Substitutions in a minibinder against an Araneus ventricosus Helitron helicase-like domain-containing protein

Target sequence: MAILRKLGKPDLFLTFICNPSWSEILNCMEGVQRPEDRPDIIIHVFNMKLKELLEDICKHGIFGTVLAYIYVIEFQKRGLPHAHILLTLDSESKKFVQKIILTSL

Starting binder sequence: RNYTIEDAKKALERLKKIAGKGSIIIEPPLNTEPYYILTIDGNKAYVIEDDELGKELERAVEEEDYDGINAYDEKALEKFKKLKQ

Predicted complex (target, then binder):
């Protein structure tokens, strides 16, 4: 958590949560294996998707202009990963995130 | 830069594609009431307004309370599961 001190107060929190039933995970199973038998595959696929999400945020501007970001990967019970992503946005991008949320209503 | 409603719709569709069957929980900008919490889950978007839950996350972040952040995640998902019923 010392990372939060370096970022300051973040403007936006995201939590990205693994689903062991993602087709990318299931397609890597051999024979009668279940995702719980292959935490290495779960983590690999999660990291690939997390990288895609971070590229959308940081390079493709899905939330506008990102001034700074940090993320932490945490493992829940049963070893499933999730990521907390904390962002600092410029003022216009904060307004844009509100618009994304309200468009979902 | 001016962001349009179409820009917002594109952002939502990209979030849904990345989440797939998983979940992405988005807290609104901190210190901005009302607190709308957006969850992308199962290719659908759900929104609630919950100032108490938003302030809980804000406190947990400020205090570097990792257990509090995880409790927020669990409460948010539970509320969204009830909406799906």
């Amino acid at each position: 958590m010392a990372i939060l001190r370096k970022l300051g107060k973040p403007d936006l929190f995201l939590t990205f949560i693994c689903n062991p039933s993602w087709s990318e995970i299931l397609n890597c199973m051999e024979g009668v294996q279940r995702p719980e038998d292959r935490p290495d595959i779960i983590i690999h696929v999660f990291n690939m998707k997390l990288k895609e999400l971070l590229e959308d945020i940081c390079k493709h501007g899905i939330f506008g202009t990102v001034l700074a970001y940090i993320y932490v990967i945490e493992f829940q019970k049963r070893g499933l990963p999730h990521a907390h992503i904390l962002l600092t946005l410029d003022s216009e991008s904060k307004k844009f995130v509100q618009k994304i949320i309200l468009t979902s209503l | 830069r001016n962001y349009t409603i179409e820009d917002a719709k594109k952002a939502l569709e990209r979030l849904k594609k990345i989440a797939g069957k998983g979940s992405i929980i988005i807290e609104p900008p901190l210190n901005t009431e009302p607190y709308y919490i957006l969850t992308i889950d199962g290719n659908k978007a759900y929104v609630i307004e919950d100032d108490e839950l938003g302030k809980e996350l804000e406190r947990a972040v400020e205090e570097e309370d990792y257990d509090g952040i995880n409790a927020y995640d669990e409460k948010a998902l539970e509320k969204f599961k009830k909406l799906k019923q």

All structures and effects on binding described here came from computational prediction, not from experiment.

1. S23I was predicted to boost binding over the starting design. In the binder's first strand, Ser23 had lain against target Ile17 and paired with it through the backbone, and isoleucine kept both interactions. Its β-branched, nonpolar side chain probably suited the strand and this hydrophobic neighbor better. The variant became the parent.

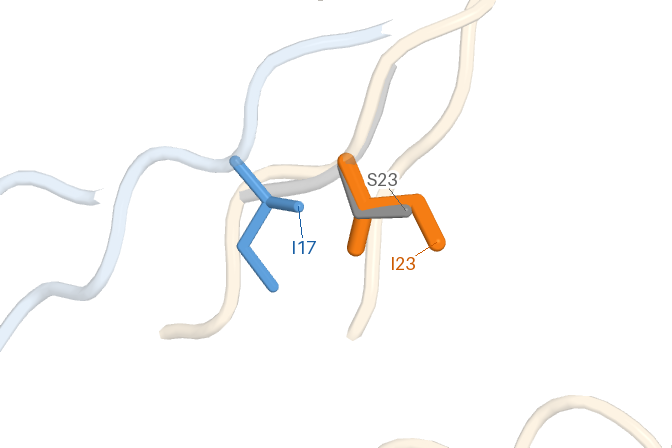
S23I beside target Ile17, with the old side chain in gray, the new one in orange and target residues in blue. The close-ups each come from a single predicted structure, whose polar contacts are dashed; some don't hold up in repeat predictions, and the text doesn't count them.

2. With E27V/T32V, predicted affinity increased. Val27 kept the glutamate's backbone pairing with target Phe13 but not its side-chain contact, and loop position 32 lost its faint touch on target Gln98. Binder Pro28 gained contact with target Leu12 and Val97. Valine may have steadied the strand, although neither substitution was tested alone. Both were carried forward.

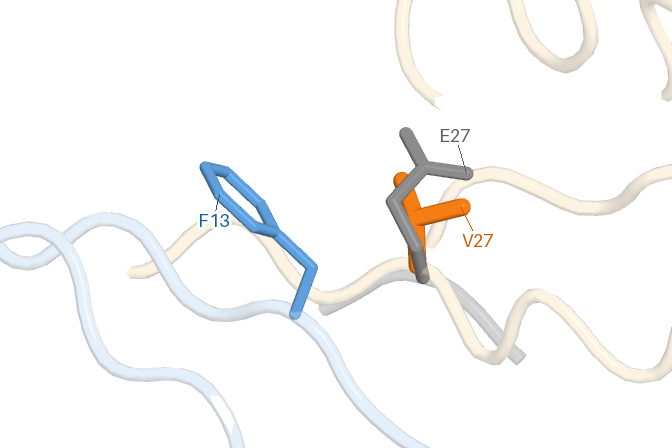
E27V with target Phe13.

3. L12N/L57A was predicted to be severely damaging. In the binder's first helix, Leu12 had rested against target Ile100, Thr103 and Ser104; asparagine instead hydrogen-bonded to Ser104 and the Ile100 backbone. In the second helix, Ala57 lost the leucine's contact with target Phe13. The new hydrogen bonds apparently could not repay the nonpolar surface lost at one or both sites, and the parent was kept.

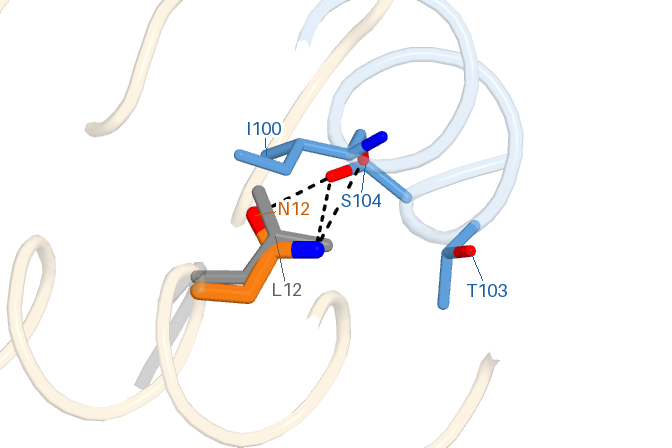
L12N among target Ile100, Thr103 and Ser104.

4. Predicted binding was much weaker for L30Q/L57W, which was dropped. Loop residue Gln30 only grazed target Asp11, as leucine had, and Trp57 still met target Phe13. Elsewhere, binder Ile18 lost contact with target Phe16 and its backbone hydrogen bond to target Lys49. The bulky indole may have displaced the binder, but the local contacts did not settle which substitution was responsible.

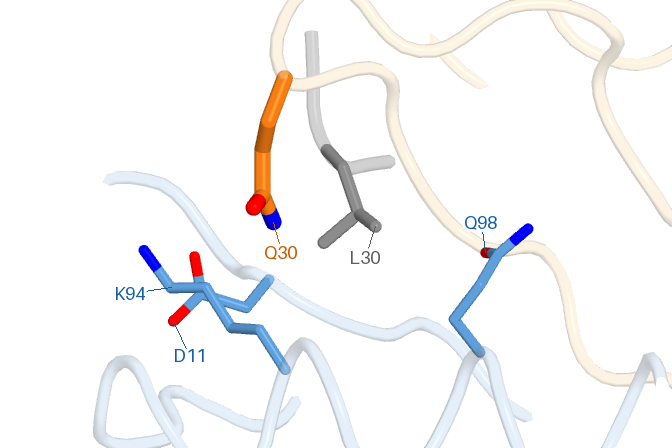
L30Q with target Asp11, Lys94 and Gln98.

5. P29L was predicted to boost binding greatly. In the loop after the binder's first strand, proline had only brushed target Asp11, whereas leucine reached Lys94, Val97 and Gln98 on a target helix. Neighboring binder residues Leu30 and Asn31 gained contacts with target Asp11 and Lys9, respectively. A longer nonpolar side chain and a freer backbone probably let the loop seat more fully. This variant became the parent.

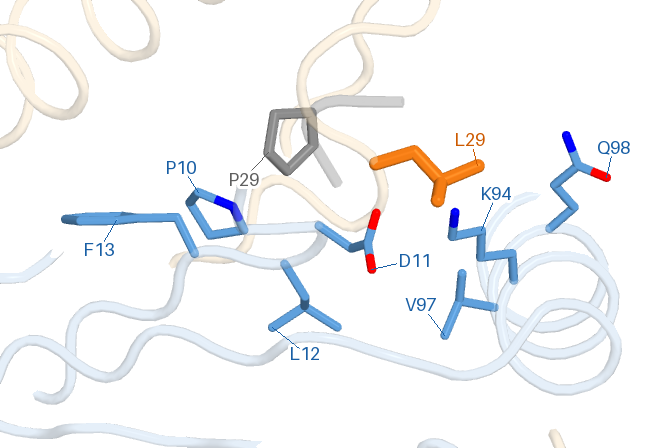
P29L with target Pro10 through Phe13, Lys94, Val97 and Gln98.

6. Predicted affinity decreased with D7E/R14Y, both in the binder's first helix. Glu7 touched target Phe96 as aspartate had. Tyr14 hydrogen-bonded to target Asp56 and contacted target Ile62, but gave up the arginine's salt bridges to target Glu52 and Asp56. Losing a positive charge beside this acidic patch was the likelier cause, though it was not isolated. The parent stayed.

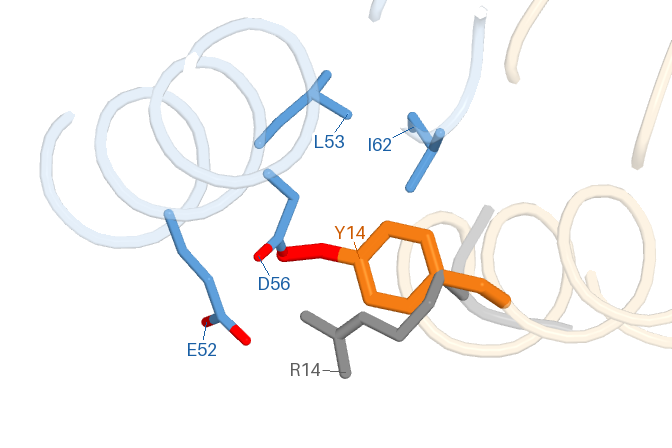
R14Y with target Glu52, Leu53, Asp56 and Ile62.

7. A19G was predicted to diminish binding and was not kept. Ala19, at the end of the binder's first helix, had made a backbone hydrogen bond to target Trp22, while glycine held no lasting contact. Binder Ile18 also let go of target Phe16. Since glycine has the same backbone bonding groups, its flexibility probably loosened the helix end.

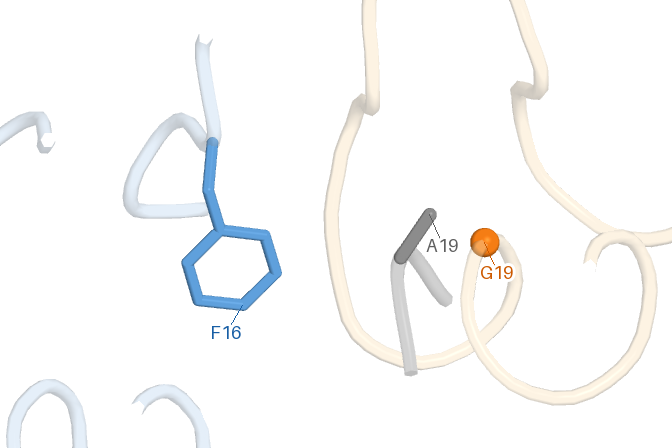
A19G near target Phe16.

8. For L30V/E64A, predicted binding was weaker, so the parent remained. Val30 still touched target Asp11 but lost the leucine's backbone pairing with it and the contact with target Pro10. Ala64, in another binder loop, met target Met1, which glutamate had only skimmed. The poorer fit at position 30 was a plausible cause, but the pair left this uncertain.

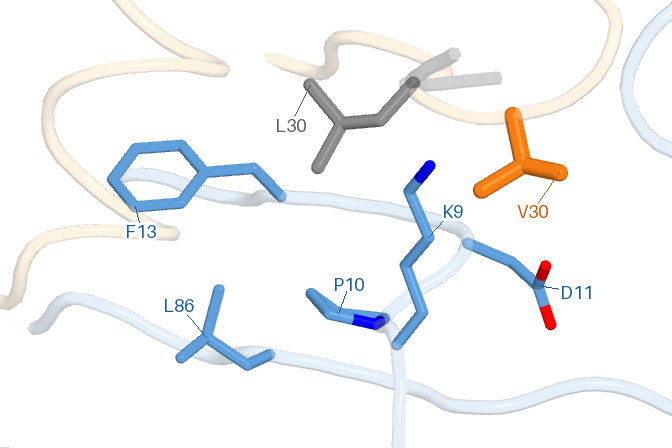
L30V with target Lys9, Pro10, Asp11, Phe13 and Leu86.

9. V27Q/Y36L was predicted to be tolerated, with no clear gain, and was not adopted. Gln27 preserved the backbone pairing with target Phe13, and Leu36, in the binder's second strand, touched target Ile101 as tyrosine had. Unless opposing effects cancelled, neither interaction depended on the parent's exact side chain.

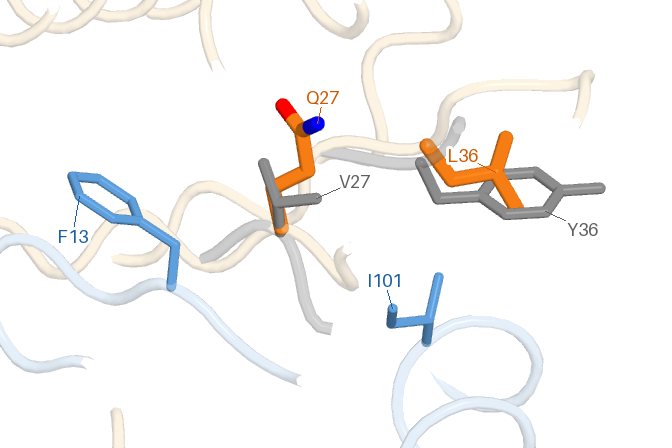
V27Q/Y36L with target Phe13 and Ile101.

10. L15F/L29I sharply decreased predicted affinity and was discarded. In the binder's first helix, Phe15 kept the leucine's contacts with target Ile62 and Phe63 and added target Leu53. Ile29 retained target Gln98 but lost Lys94 and Val97. Branching nearer the backbone may have spoiled the fit at position 29, or the ring may have crowded position 15; the effects were not separated.

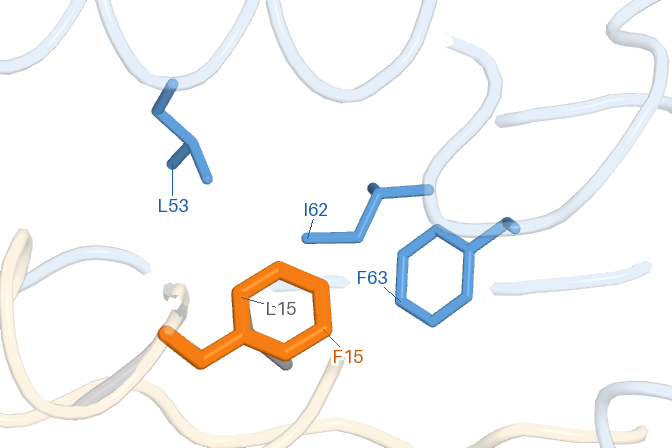
L15F among target Leu53, Ile62 and Phe63.

11. I18V/Y66F was predicted to be damaging. Val18, in the binder's first helix, kept target Leu53 and gained Asp56, but lost Phe16, Glu52 and the backbone hydrogen bond to Lys49. In the third helix, Phe66 touched target Ile3 but lost the tyrosine's hydrogen bond to the target Met1 backbone. Either the shorter aliphatic side chain or the missing hydroxyl could have mattered, and neither substitution was retained.

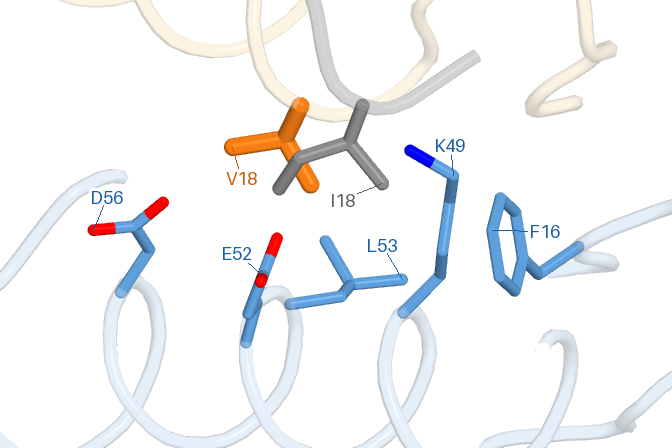
I18V with target Phe16, Lys49, Glu52, Leu53 and Asp56.

12. With E64P, predicted binding was far weaker. The binder's loop glutamate had only glanced off target Met1, Ala2 and Leu4, and proline sat more firmly against Met1 and Leu4. More distant contacts shifted, including loss of the hydrogen bond from binder Ile18 to target Lys49. Proline's constrained backbone may have distorted the link between the binder's second and third helices. The parent was kept.

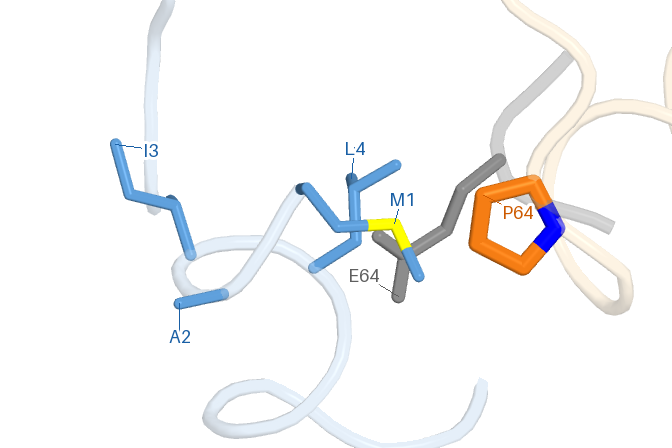
E64P beside target Met1, Ala2, Ile3 and Leu4.

13. V27N was predicted to diminish binding and was set aside. Backbone pairing with target Phe13 survived, so the local contacts did not explain the result. Asparagine generally favors β-strands less than valine or the previously tolerated glutamine, which may have made the binder's pairing strand less stable.

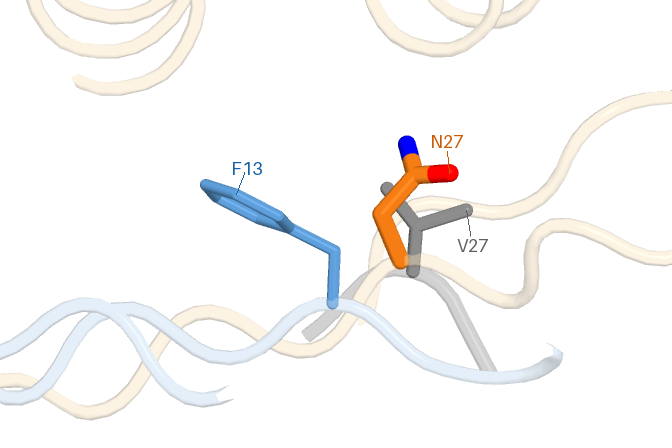
V27N with target Phe13.

14. Predicted affinity was essentially unchanged by E64N, and the parent stayed. Asn64 replaced the glutamate's marginal contacts by resting against target Leu4 and hydrogen-bonding to its backbone, while binder Asn70 lost its hydrogen bond to target His82. Set beside the proline variant, this suggested that the loop's conformation mattered more than its charge.

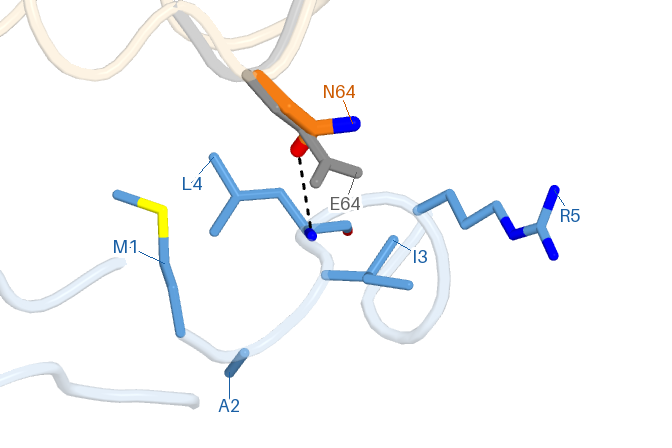
E64N beside target Met1 through Arg5.

15. K9I was predicted to be tolerated but offered no advantage, so it was not kept. At this position in the binder's first helix, lysine and isoleucine alike made only glancing contact with target Thr103. Extra hydrophobicity presumably had little to bury itself against.

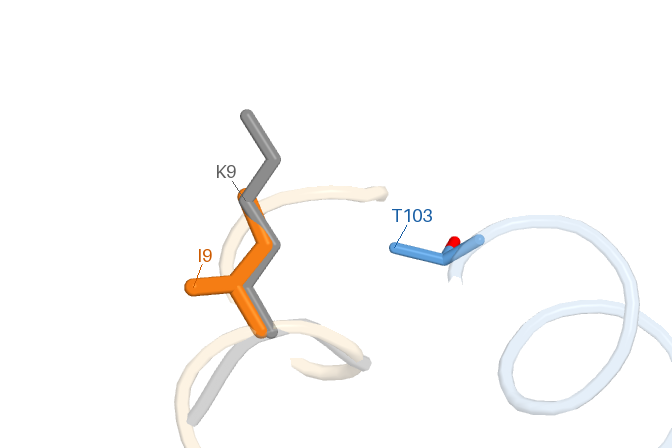
K9I near target Thr103.

16. E62Q left predicted binding about the same. Neither glutamate nor glutamine at this site in the binder's second helix made sustained contact with the target. The starting design's salt bridge from Glu62 to target Lys9 had already disappeared with E27V/T32V, so the charge probably had little left to contribute. The parent was unchanged.

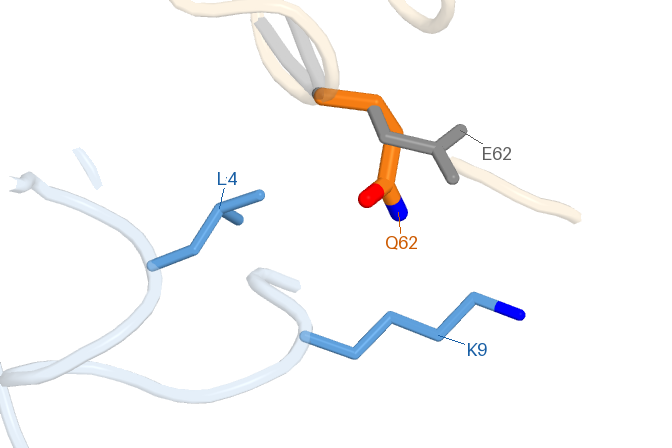
E62Q with target Leu4 and Lys9.

17. For I5F, predicted affinity held roughly level, and the substitution was not adopted. Near the start of the binder's first helix, phenylalanine kept the isoleucine's contact with target Lys99 and added target Leu102, while binder Tyr3 lost target Glu92. This edge of the interface seemed to have room for a ring without rewarding it.

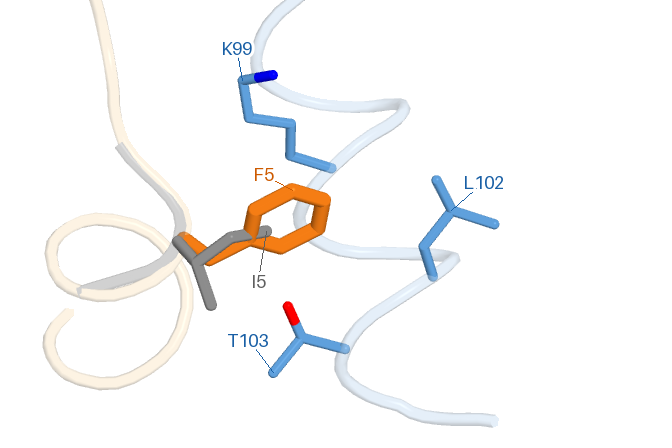
I5F with target Lys99, Leu102 and Thr103.

18. L30K was predicted to be damaging and was not retained. Binder Leu30 had contacted target Pro10 and Asp11 and paired with the Asp11 backbone. Lysine lost all of this and merely brushed target Gln98, forming no salt bridge with the aspartate. Together with the variants containing glutamine or valine here, this suggested that leucine's shape and nonpolar character helped seat the loop.

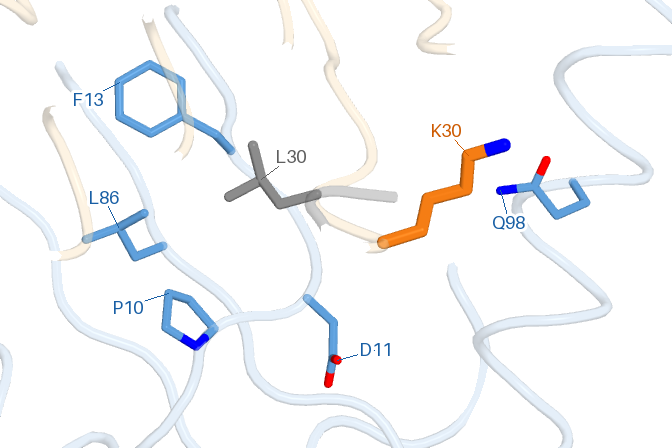
L30K with target Pro10, Asp11, Phe13, Leu86 and Gln98.

19. G22A greatly diminished predicted binding and was discarded. In the turn before the binder's first strand, glycine had lightly touched target Ile17, Asn19 and Trp22. Alanine pressed against target Phe16 and Trp22, while binder Leu12 lost target Ile100 and Thr103 and gained Ser104. The turn may have needed glycine's small size or backbone freedom, with the added methyl shifting the preceding helix.

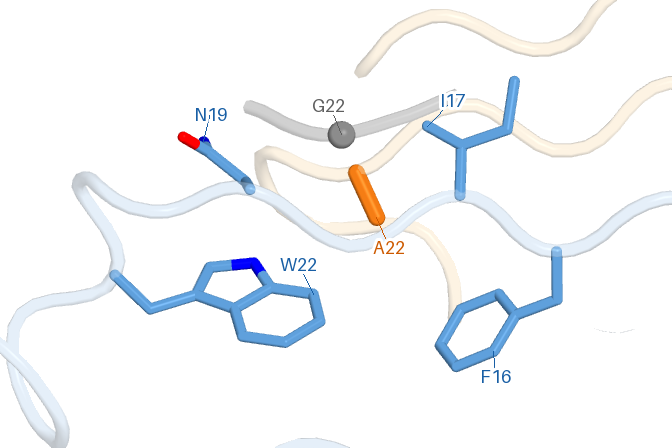
G22A among target Phe16, Ile17, Asn19 and Trp22.

The best design was the variant from trial 5, carrying S23I/E27V/T32V/P29L. Its predicted binding was much stronger than that of the starting design, and its interface was modelled with confidence.

Final binder sequence: RNYTIEDAKKALERLKKIAGKGIIIIVPLLNVEPYYILTIDGNKAYVIEDDELGKELERAVEEEDYDGINAYDEKALEKFKKLKQ

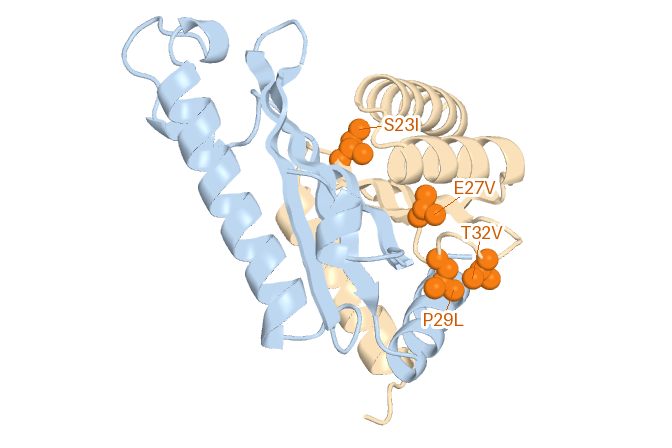
The final complex, with the target in pale blue, the binder in pale orange and side chains that differ from the start as orange spheres.

For this target, the predictions favored a binder strand whose positions 23, 25 and 27 paired through the backbone with target Ile17, Thr15 and Phe13. Strand-forming side chains suited it, notably isoleucine at 23, while Ile24 and Ile26 covered hydrophobic target residues around Leu14. In the following loop, they favored leucine at 29, reaching target Lys94, Val97 and Gln98, and leucine at 30, against target Pro10 and Asp11.

Along the binder's first helix, the favored pattern was aliphatic Leu12, Leu15 and Ile18 against target Ile100, Phe63 and Phe16, respectively, with Arg14 facing acidic target Glu52 and Asp56. Binder Leu57 covered target Phe13, and Tyr66 hydrogen-bonded to the target Met1 backbone. These preferences were less certain because they came from paired substitutions.

The predictions argued against glycine at binder position 19, alanine in place of Gly22, asparagine at 27, lysine at 30 and proline at 64. Peripheral positions 5, 9 and 62 accepted the substitutions tried without benefit. Added contact alone was a poor guide: the predictions favored it where it appeared compatible with the shape of the binder's strand and turns.